# Fitting an antibody to R02472

How do you bind a surface where charged and greasy side chains sit side by side? Covering the greasy ones pays, but stripping water from a charge is costly unless it finds a partner. That is our problem with R02472, an uncharacterized protein from Rhizobium meliloti. Its site combines helices bearing arginine, lysine and hydrophobic residues with a loop rich in alanine and leucine.

Here is the target: MRAAAPALSLLLCCTAPANAQQPEPDCRKAVSQMDLNICADQDYRAADAELNKTYRLVVAAMQATDKELGDIDAAYAGALEALKKAQRAWIGYRDGQCELAGFEARGGSMEPMLVSGCLAELTRKRTAELKELMESAEN

And here is our starting antibody Fv: VH: EVTLKESGPALVKPTQTLTLTCTFSGFPPPSPYDEDGWIRQPPGKALEWLANIDGFDTKYYNPSLKNRLTISKDTSKNQVVLTMTNMDPVDTATYYCARSFKSSIYVWGQGTMVTVSS VL: DIQMTQSPSSLSASVGDRVTITCLASEDISNYLAWYQQKPGKAPKLLIYAASSLLSGVPSRFSGSGSGTDYTLTISSLQPEDFATYYCQQDYSSSWTFGGGTKVEIK

Co-folded model of the target and the binder:
């Protein structure tokens, strides 16, 4: 756990979801705290999937930028490395911020819902940022 | 728990191409930000990083060996493959595969010894 | 490309000694530094990540410190099982650059 730092918390969350053995709730009708927690996690997973799809496209764009600039001068390449560095830092920010957001319900049954809701919101904001970056790179 | 196993030839002749495969198994599955890579160690010498790749197909190579290396990932087979061209006796080493998350290699394979000689 | 300079390359010490190993990066690596222990014939194993965070299960006599370009591994009271080679490694850039290693031997 310490080897994977705070982001291994994400792996722990993925390894022990209470919903692995139960039917998925209808999230249009969810009212119990357990179902609300499940639905908030599903919303985060959907946001994360969209981020990862968008990030893959930005990786390709930054690789193209680095080839073009590197053909002019090898010292001008670095866009992909900068993207990776930014994404690593953003993951740390997201995870820390959302752990903090859960403290309003610390130790209670609502805490996972608050964490997941925060994760989904920040993840969608990041996706929008990356889409803007990709549009700028296209000229 | 995640385990790694290197496979490939133990003996390679000079000028031949080395292909090494790392097979991953166990839980949890990696995130797309996990990086898989290769490190070698000549007998009695220091560790030398060769290449790494993540779940977004982002590839990085040791600059001194860049023209000789190709790394690829097959997520359906849980495998990472390294190809190293134009092998020379100085490339004799133990080759490790490894997985890293957030700046630390948290799991290593046991290594496979590759000897380059005629 | 980031260079990692590790010192000393070897040292001799007795059980109970305090041992200090240093690692210098050619540029600021923002605590993206790990320390590994390797015993003969074995793969390395992780001791410390993020410059100072101790991996669960690693004895508390191991500690990491430093920032920027200068990093240190300390073994506060050397034990018989600590005679090994130690490596630092940066992962701030996209490269996994290792230091040259420090062999800790029995005096």
């Amino acid at each position: 756990m310490r080897a994977a730092a705070p982001a291994l918390s994400l792996l722990l969350c993925c390894t022990a979801p209470a919903n692995a053995q139960q039917p998925e709730p209808d999230c249009r009708k969810a009212v119990s705290q357990m179902d609300l927690n499940i639905c908030a996690d599903q919303d985060y997973r959907a946001a994360d999937a969209e981020l990862n799809k968008t990030y893959r496209l930005v990786v390709a764009a930054m690789q193209a930028t680095d080839k073009e600039l590197g053909d002019i001068d090898a010292a001008y390449a670095g866009a992909l490395e900068a993207l990776k560095k930014a994404q690593r830092a953003w993951i740390g920010y997201r995870d820390g911020q959302c752990e903090l957001a859960g403290f309003e319900a610390r130790g209670g049954s609502m805490e996972p819902m608050l964490v997941s809701g925060c994760l989904a919101e920040l993840t969608r904001k990041r996706t929008a940022e990356l889409k803007e970056l990709m549009e700028s790179a296209e000229n | 728990e995640v385990t790694l196993k290197e496979s490939g030839p133990a003996l390679v002749k000079p000028t031949q191409t080395l292909t090494l495969t790392c097979t991953f198994s166990g839980f949890p599955p990696p995130s797309p930000y996990d990086e898989d890579g290769w490190i070698r160690q000549p007998p009695g010498k220091a560790l030398e990083w060769l290449a790494n790749i993540d779940g977004f197909d982002t590839k990085y190579y040791n600059p001194s060996l860049k023209n000789r290396l190709t790394i690829s990932k097959d997520t359906s087979k849980n495998q990472v493959v390294l190809t190293m061209t134009n092998m020379d006796p100085v490339d004799t080493a133990t080759y490790y595969c490894a997985r890293s998350f957030k700046s630390s290699i948290y799991v290593w394979g046991q290594g496979t010894m590759v000897t380059v000689s005629s | 490309d980031i260079q990692m300079t590790q010192s000393p390359s070897s040292l001799s010490a007795s059980v109970g000694d305090r041992v200090t190993i240093t690692c210098l990066a050619s540029e600021d690596i923002s605590n993206y530094l790990a320390w590994y222990q390797q015993k003969p014939g074995k793969a390395p194993k992780l001791l410390i990540y993020a410059a100072s965070s101790l991996l669960s299960g690693v004895p508390s006599r191991f500690s990491g410190s430093g920032s920027g370009t200068d990093y240190t591994l300390t073994i506060s009271s050397l034990q018989p099982e600590d005679f090994a080679t130690y490596y630092c490694q940066q992962d701030y850039s996209s490269s996994w650059t290792f230091g040259g290693g420090t062999k800790v031997e029995i005096k």

Every structure and outcome I describe is a computer prediction, and none is measured. Numbering is sequential along each chain. Antibody residues are marked heavy or light, and unmarked residues are the target's. Each design is compared with the parent, the best design so far.

## 1. Heavy Lys102Leu/light Asp91His

If I had to sum up the prediction for heavy Lys102Leu/light Asp91His in a word, it would be neutral. In CDR-H3, leucine rests against Arg88, whereas lysine hardly reached the target. In CDR-L3, histidine gives up aspartate's salt bridge and backbone hydrogen bond to that same arginine. A gain may be cancelling a loss, and we keep the parent.

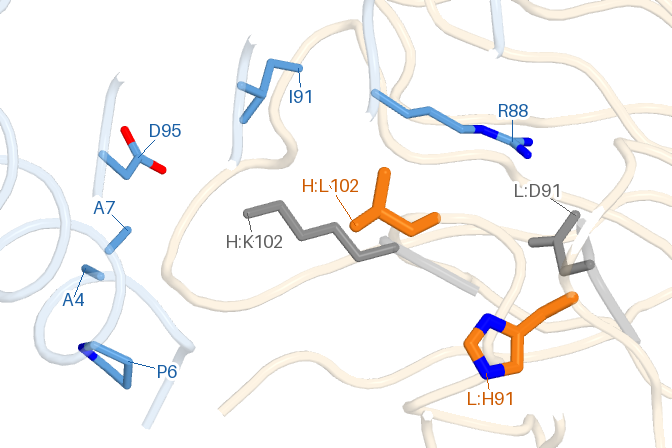
Heavy Lys102Leu/light Asp91His near Arg88 and Ile91, with old side chains gray, new ones orange and target residues blue. Only one of the repeated predictions is pictured each time, with dashes for its possible hydrogen bonds; the text counts only contacts that most of the models share.

## 2. Light Tyr92Glu

With light Tyr92Glu in place, the antibody is expected to bind about the same. This CDR-L3 tyrosine lies against Lys85, and glutamate makes a salt bridge there instead. Lysine offers both a hydrocarbon stem and a charged tip, so either partner may serve. The parent stays.

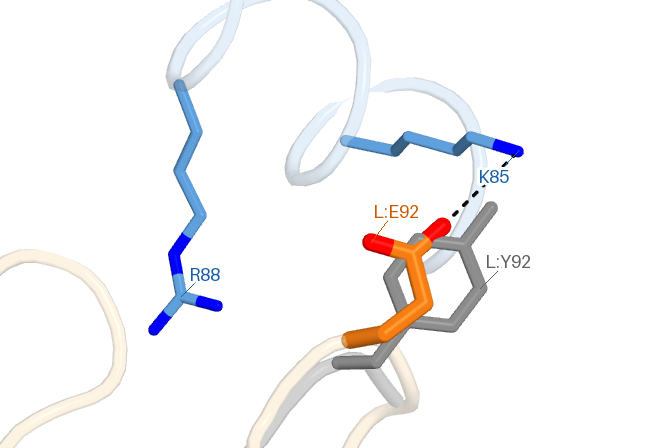
Light Tyr92Glu beside Lys85 and Arg88.

## 3. Heavy Gly55Glu/light Leu55Gln

For the heavy Gly55Glu/light Leu55Gln variant, predicted affinity declines. The CDR-H2 glutamate trades glycine's backbone hydrogen bond to Arg56 for a salt bridge, and the CDR-L2 glutamine newly touches Ala4. But the pose shifts, and heavy Glu35 loses its salt bridges to Lys84 and Arg88. We cannot blame either mutation alone, and we set the pair aside.

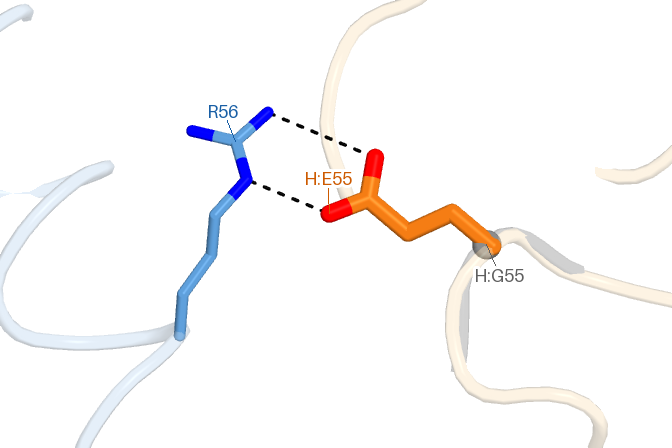
Heavy Gly55Glu beside Arg56, with the old binder laid onto the new pose.

## 4. Heavy Phe101Tyr

Heavy Phe101Tyr yields an antibody predicted to grip about as firmly as the parent. The CDR-H3 ring, now with a hydroxyl, moves from Ala4 to Pro6 and Leu10, while heavy Glu35 loses its salt bridge to Arg88. It looks like an even trade, and phenylalanine stays.

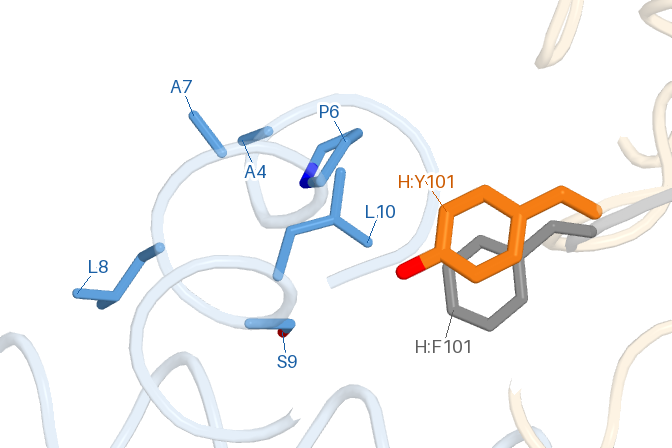
Heavy Phe101Tyr near Ala4, Pro6 and Leu10.

## 5. Heavy Lys102Met

Introduced into the parent, heavy Lys102Met produces a gain in predicted binding. Lysine only grazes Ala4 and Asp95, while methionine settles against Arg88 and makes a backbone hydrogen bond to it. Light Tyr32 also meets Arg88, although heavy Glu35 loses its bridge there. I infer that an uncharged side chain sits more comfortably beside arginine than another positive charge does. This becomes the parent.

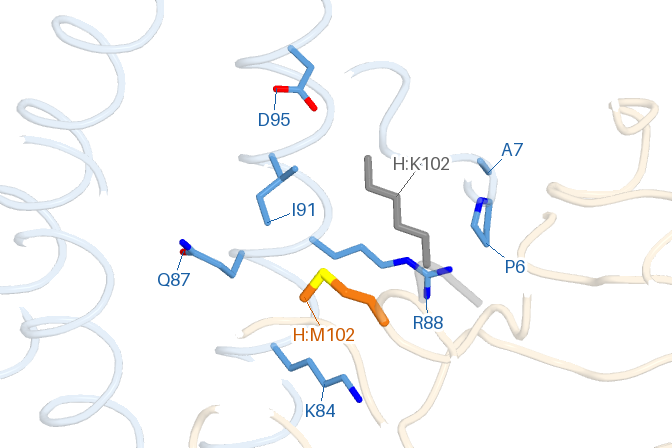
Heavy Lys102Met near Arg88, Ile91 and Asp95.

## 6. Heavy Phe27Ile

With the parent as the baseline, heavy Phe27Ile lowers computed affinity. The CDR-H1 phenylalanine leans on Pro17, but the smaller, branched isoleucine finds no lasting partner. The antibody shifts, breaking the hydrogen bond from heavy Tyr33 to Asn52. The ring may help position this loop, and we keep it.

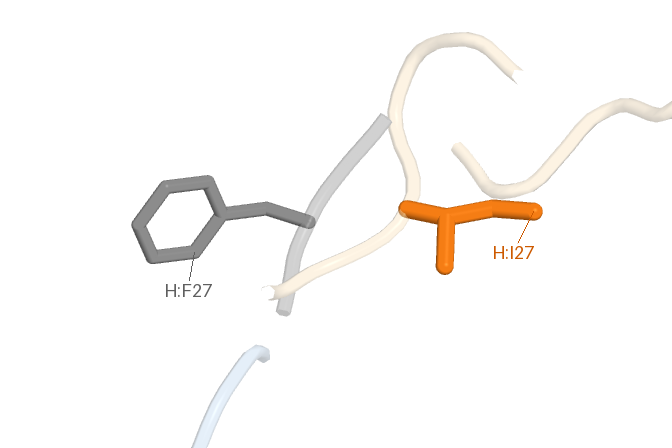
Heavy Phe27Ile, with the old binder laid onto the new pose and no target residue near enough to draw.

## 7. Heavy Tyr106Trp

In a word, the prediction for heavy Tyr106Trp is neutral. This CDR-H3 tyrosine only brushes Ala4, and the larger tryptophan makes no consistent contact. Extra aromatic surface seems to offer little with nothing to cover. The parent stands.

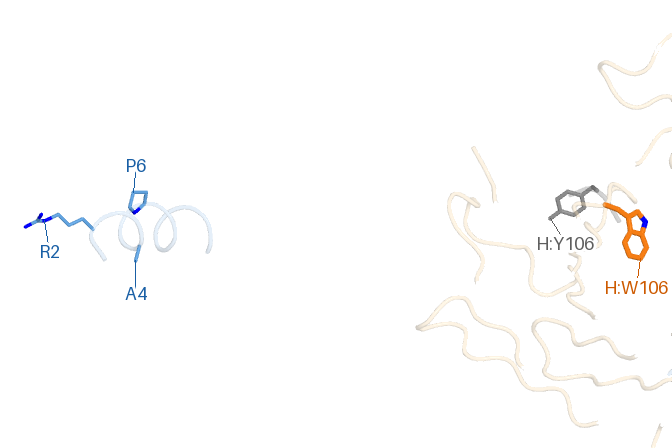
Heavy Tyr106Trp near Arg2, Ala4 and Pro6.

## 8. Heavy Pro32Asn

With heavy Pro32Asn in place, modelled binding is much the same. Both residues sit at the fringe of Asn52, and asparagine also skims Arg56. Elsewhere in CDR-H1, heavy Pro28 picks up Ala7, Leu10 and Cys14, perhaps offsetting the lost bond from heavy Tyr33 to Asn52. We keep proline.

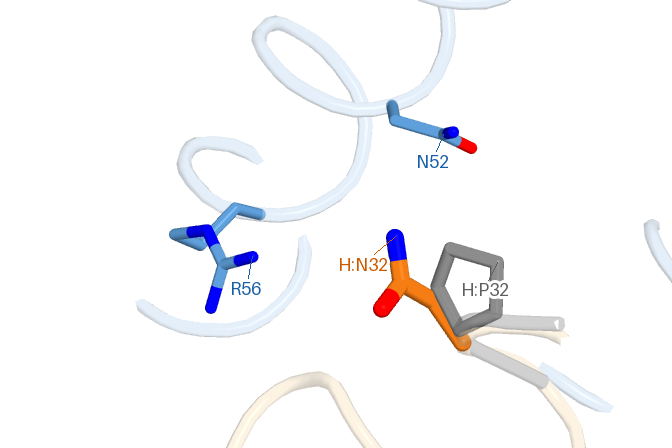
Heavy Pro32Asn beside Asn52 and Arg56.

## 9. Heavy Pro28Ser/light Tyr92Asp

For heavy Pro28Ser/light Tyr92Asp, predicted affinity holds steady. Neither proline nor serine at heavy 28 keeps hold of the target. The aspartate replaces ring packing with a salt bridge to Lys85, so again an acid here brings no evident advantage. Neither mutation is kept.

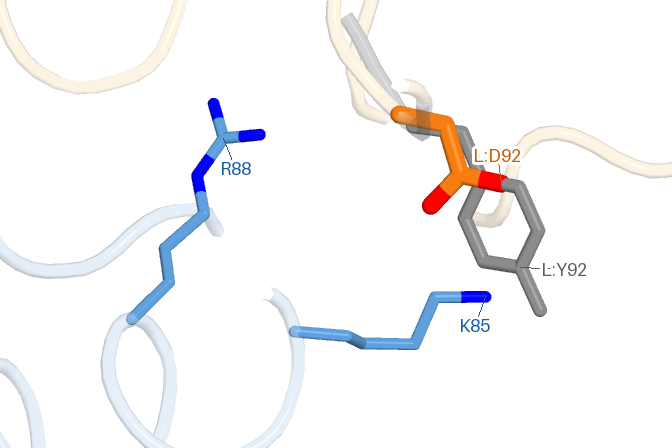
Light Tyr92Asp beside Lys85 and Arg88.

## 10. Light Ser94Asp

Light Ser94Asp gives an antibody expected to hold on about as tightly as the parent. The CDR-L3 serine hydrogen-bonds to Glu81 and Lys84. Aspartate forms salt bridges with Lys84 and Arg88, but also puts its negative charge beside Glu81. Attraction and repulsion plausibly cancel, and serine stays.

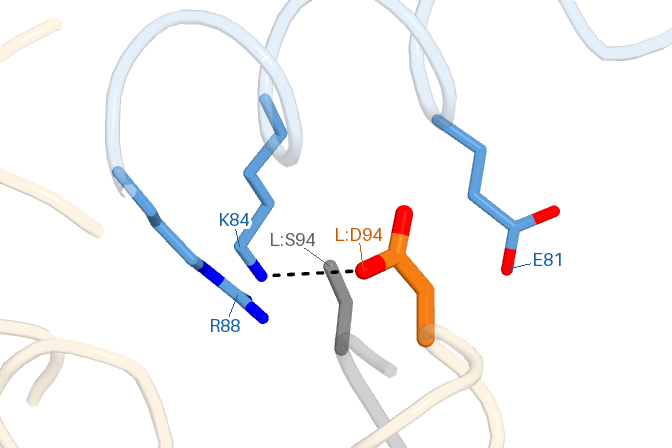
Light Ser94Asp among Glu81, Lys84 and Arg88.

## 11. Heavy Gly55Glu/heavy Phe101His

Introduced together, heavy Gly55Glu/heavy Phe101His produce a gain in computed binding. Glutamate again swaps a backbone hydrogen bond for a salt bridge to Arg56. Where phenylalanine touched Pro6, histidine lies against Ala7 and Leu10, and its polar ring hydrogen-bonds to the Ala7 backbone. The antibody adopts a different pose, and I cannot divide the credit. Both mutations enter the parent.

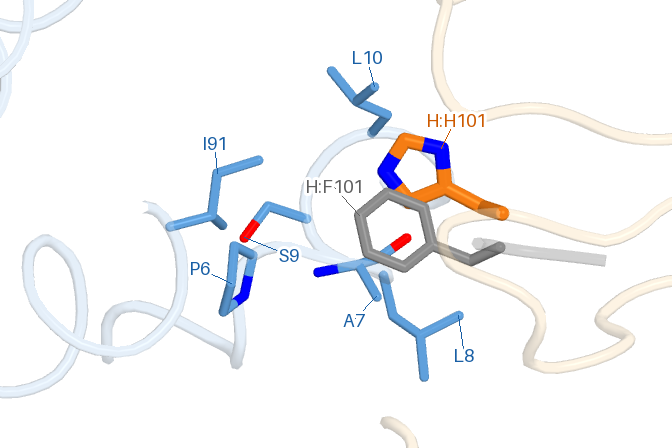
Heavy Phe101His near Pro6, Ala7 and Leu10.

## 12. Heavy Pro32Val

Against that new baseline, heavy Pro32Val lowers predicted affinity. Proline now nestles against Asn52, Tyr55 and Arg56. Valine touches the same residues, but heavy Tyr33 loses its bond to Asn52 and heavy Glu55 its bridge to Arg56. Proline's rigidity may matter more now than in design 8, when it sat at the fringe. We retain it.

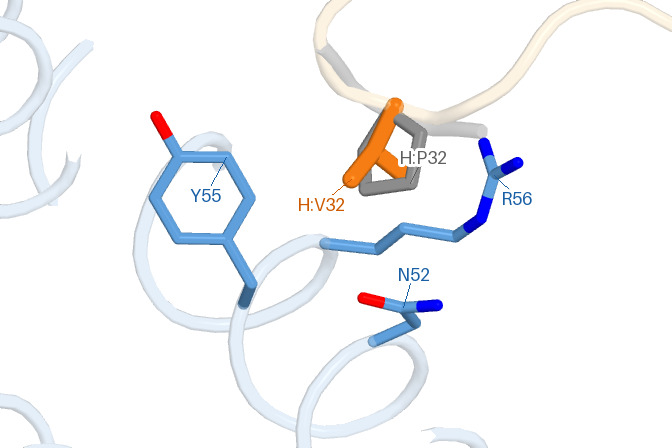
Heavy Pro32Val against Asn52, Tyr55 and Arg56.

## 13. Heavy His101Tyr

My one word for the computed effect of heavy His101Tyr is neutral. Tyrosine gives up histidine's hydrogen bond and packing at the target loop, and merely grazes Ile91. Light Tyr92 gains a backbone hydrogen bond to Arg88, which may compensate. Histidine stays, though it seems replaceable.

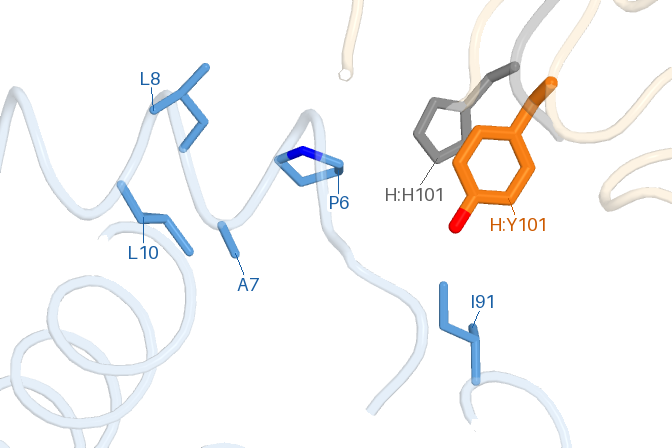
Heavy His101Tyr near Ala7, Leu10 and Ile91.

## 14. Heavy Met102Leu

With heavy Met102Leu in place, the antibody is predicted to bind better. Leucine keeps the backbone hydrogen bond to Arg88 and the contact with Ile91, but drops methionine's packing against Ala7 and Arg88. The contacts alone don't explain the gain; perhaps the less flexible leucine costs less to hold still. This is our new parent.

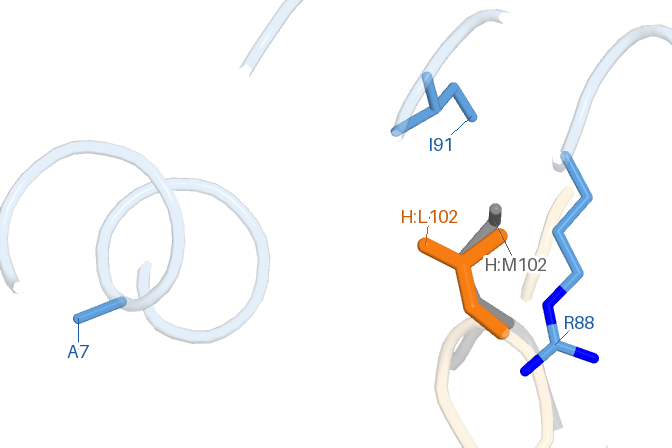
Heavy Met102Leu near Ala7, Arg88 and Ile91.

## 15. Light Tyr49Ile

For the light Tyr49Ile variant, modelled affinity stays level. This framework tyrosine scarcely reaches Pro6, whereas isoleucine makes hydrophobic contact with Ala7 and Leu10. Contacts around Arg88 reshuffle, however, and heavy Leu102 loses its backbone bond there. The parent is unchanged.

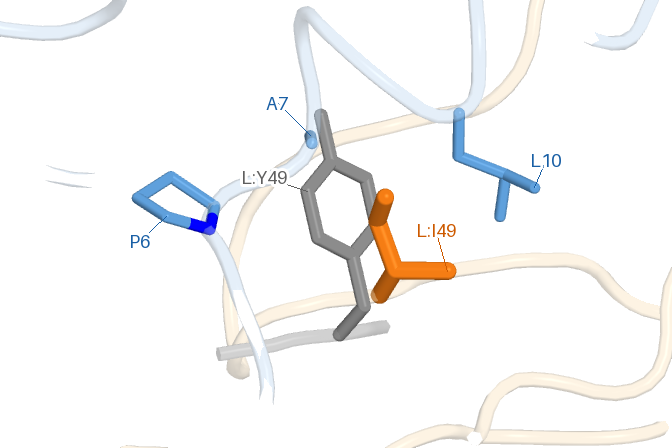
Light Tyr49Ile near Pro6, Ala7 and Leu10.

## 16. Heavy Tyr33Leu

Heavy Tyr33Leu yields an antibody predicted to grip far less firmly. Leucine at this CDR-H1 position still covers Tyr55, Gln87 and Ile91, but cannot make tyrosine's hydrogen bonds to Asn52 and Gln87. Grease alone seems insufficient where the helices also present amides. Tyrosine stays.

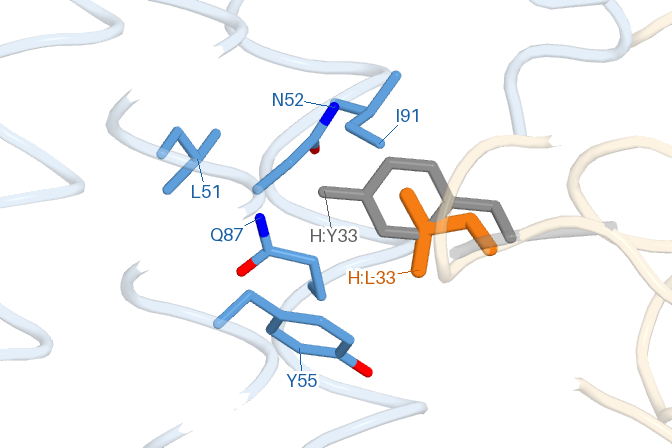
Heavy Tyr33Leu among Asn52, Tyr55, Gln87 and Ile91.

## 17. Light Asp91Asn

Introduced into the parent, light Asp91Asn brings a gain in predicted binding. The backbone hydrogen bond to Arg88 survives, and the salt bridge becomes a hydrogen bond. A neutral amide may be cheaper to pull out of water while still engaging the arginine, which histidine hardly did in design 1. We keep this mutation.

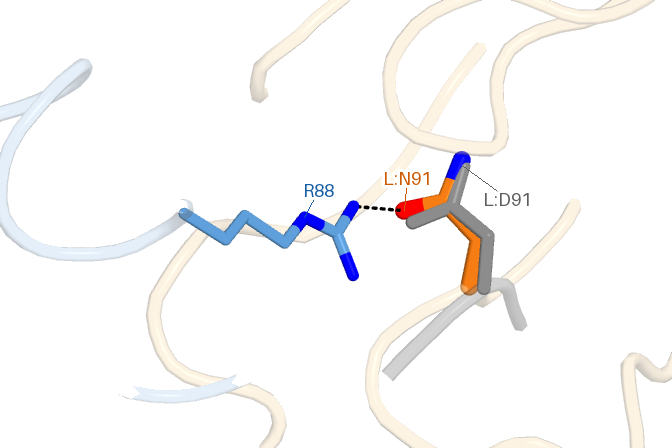
Light Asp91Asn beside Arg88.

## What this target asks of a binder

Design 17 is the best overall, with far better predicted binding than the start. It carries heavy Gly55Glu/Phe101His/Lys102Leu and light Asp91Asn.

Here is its sequence: VH: EVTLKESGPALVKPTQTLTLTCTFSGFPPPSPYDEDGWIRQPPGKALEWLANIDEFDTKYYNPSLKNRLTISKDTSKNQVVLTMTNMDPVDTATYYCARSHLSSIYVWGQGTMVTVSS VL: DIQMTQSPSSLSASVGDRVTITCLASEDISNYLAWYQQKPGKAPKLLIYAASSLLSGVPSRFSGSGSGTDYTLTISSLQPEDFATYYCQQNYSSSWTFGGGTKVEIK

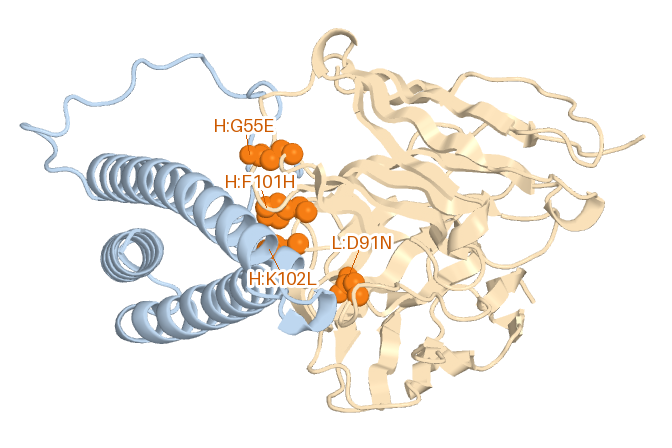
The final complex, with the target pale blue, the antibody pale orange and side chains that differ from the start as orange spheres.

The predictions favor tyrosine at heavy 33, packing against the helices while hydrogen-bonding to Asn52 and Gln87, with heavy Pro32 and heavy Phe27 retained in the same loop. Around Arg88 they favor uncharged partners: leucine at heavy 102, reaching Ile91, and asparagine at light 91.

In CDR-H2, the best model pairs heavy Asp54 with Lys84 and heavy Glu55 with Arg56, alongside aromatic contacts from heavy Phe56 and heavy Tyr60. That glutamate's predicted gain comes only in company with heavy His101, at a position that accepts several rings.

The predictions argue against replacing the rings at heavy 27 and 33 with aliphatic side chains, against valine at heavy 32, and against lysine at heavy 102. Nor do they reward salt bridges for their own sake: acids at light 92 and 94 find positive partners, yet leave predicted binding about where it was.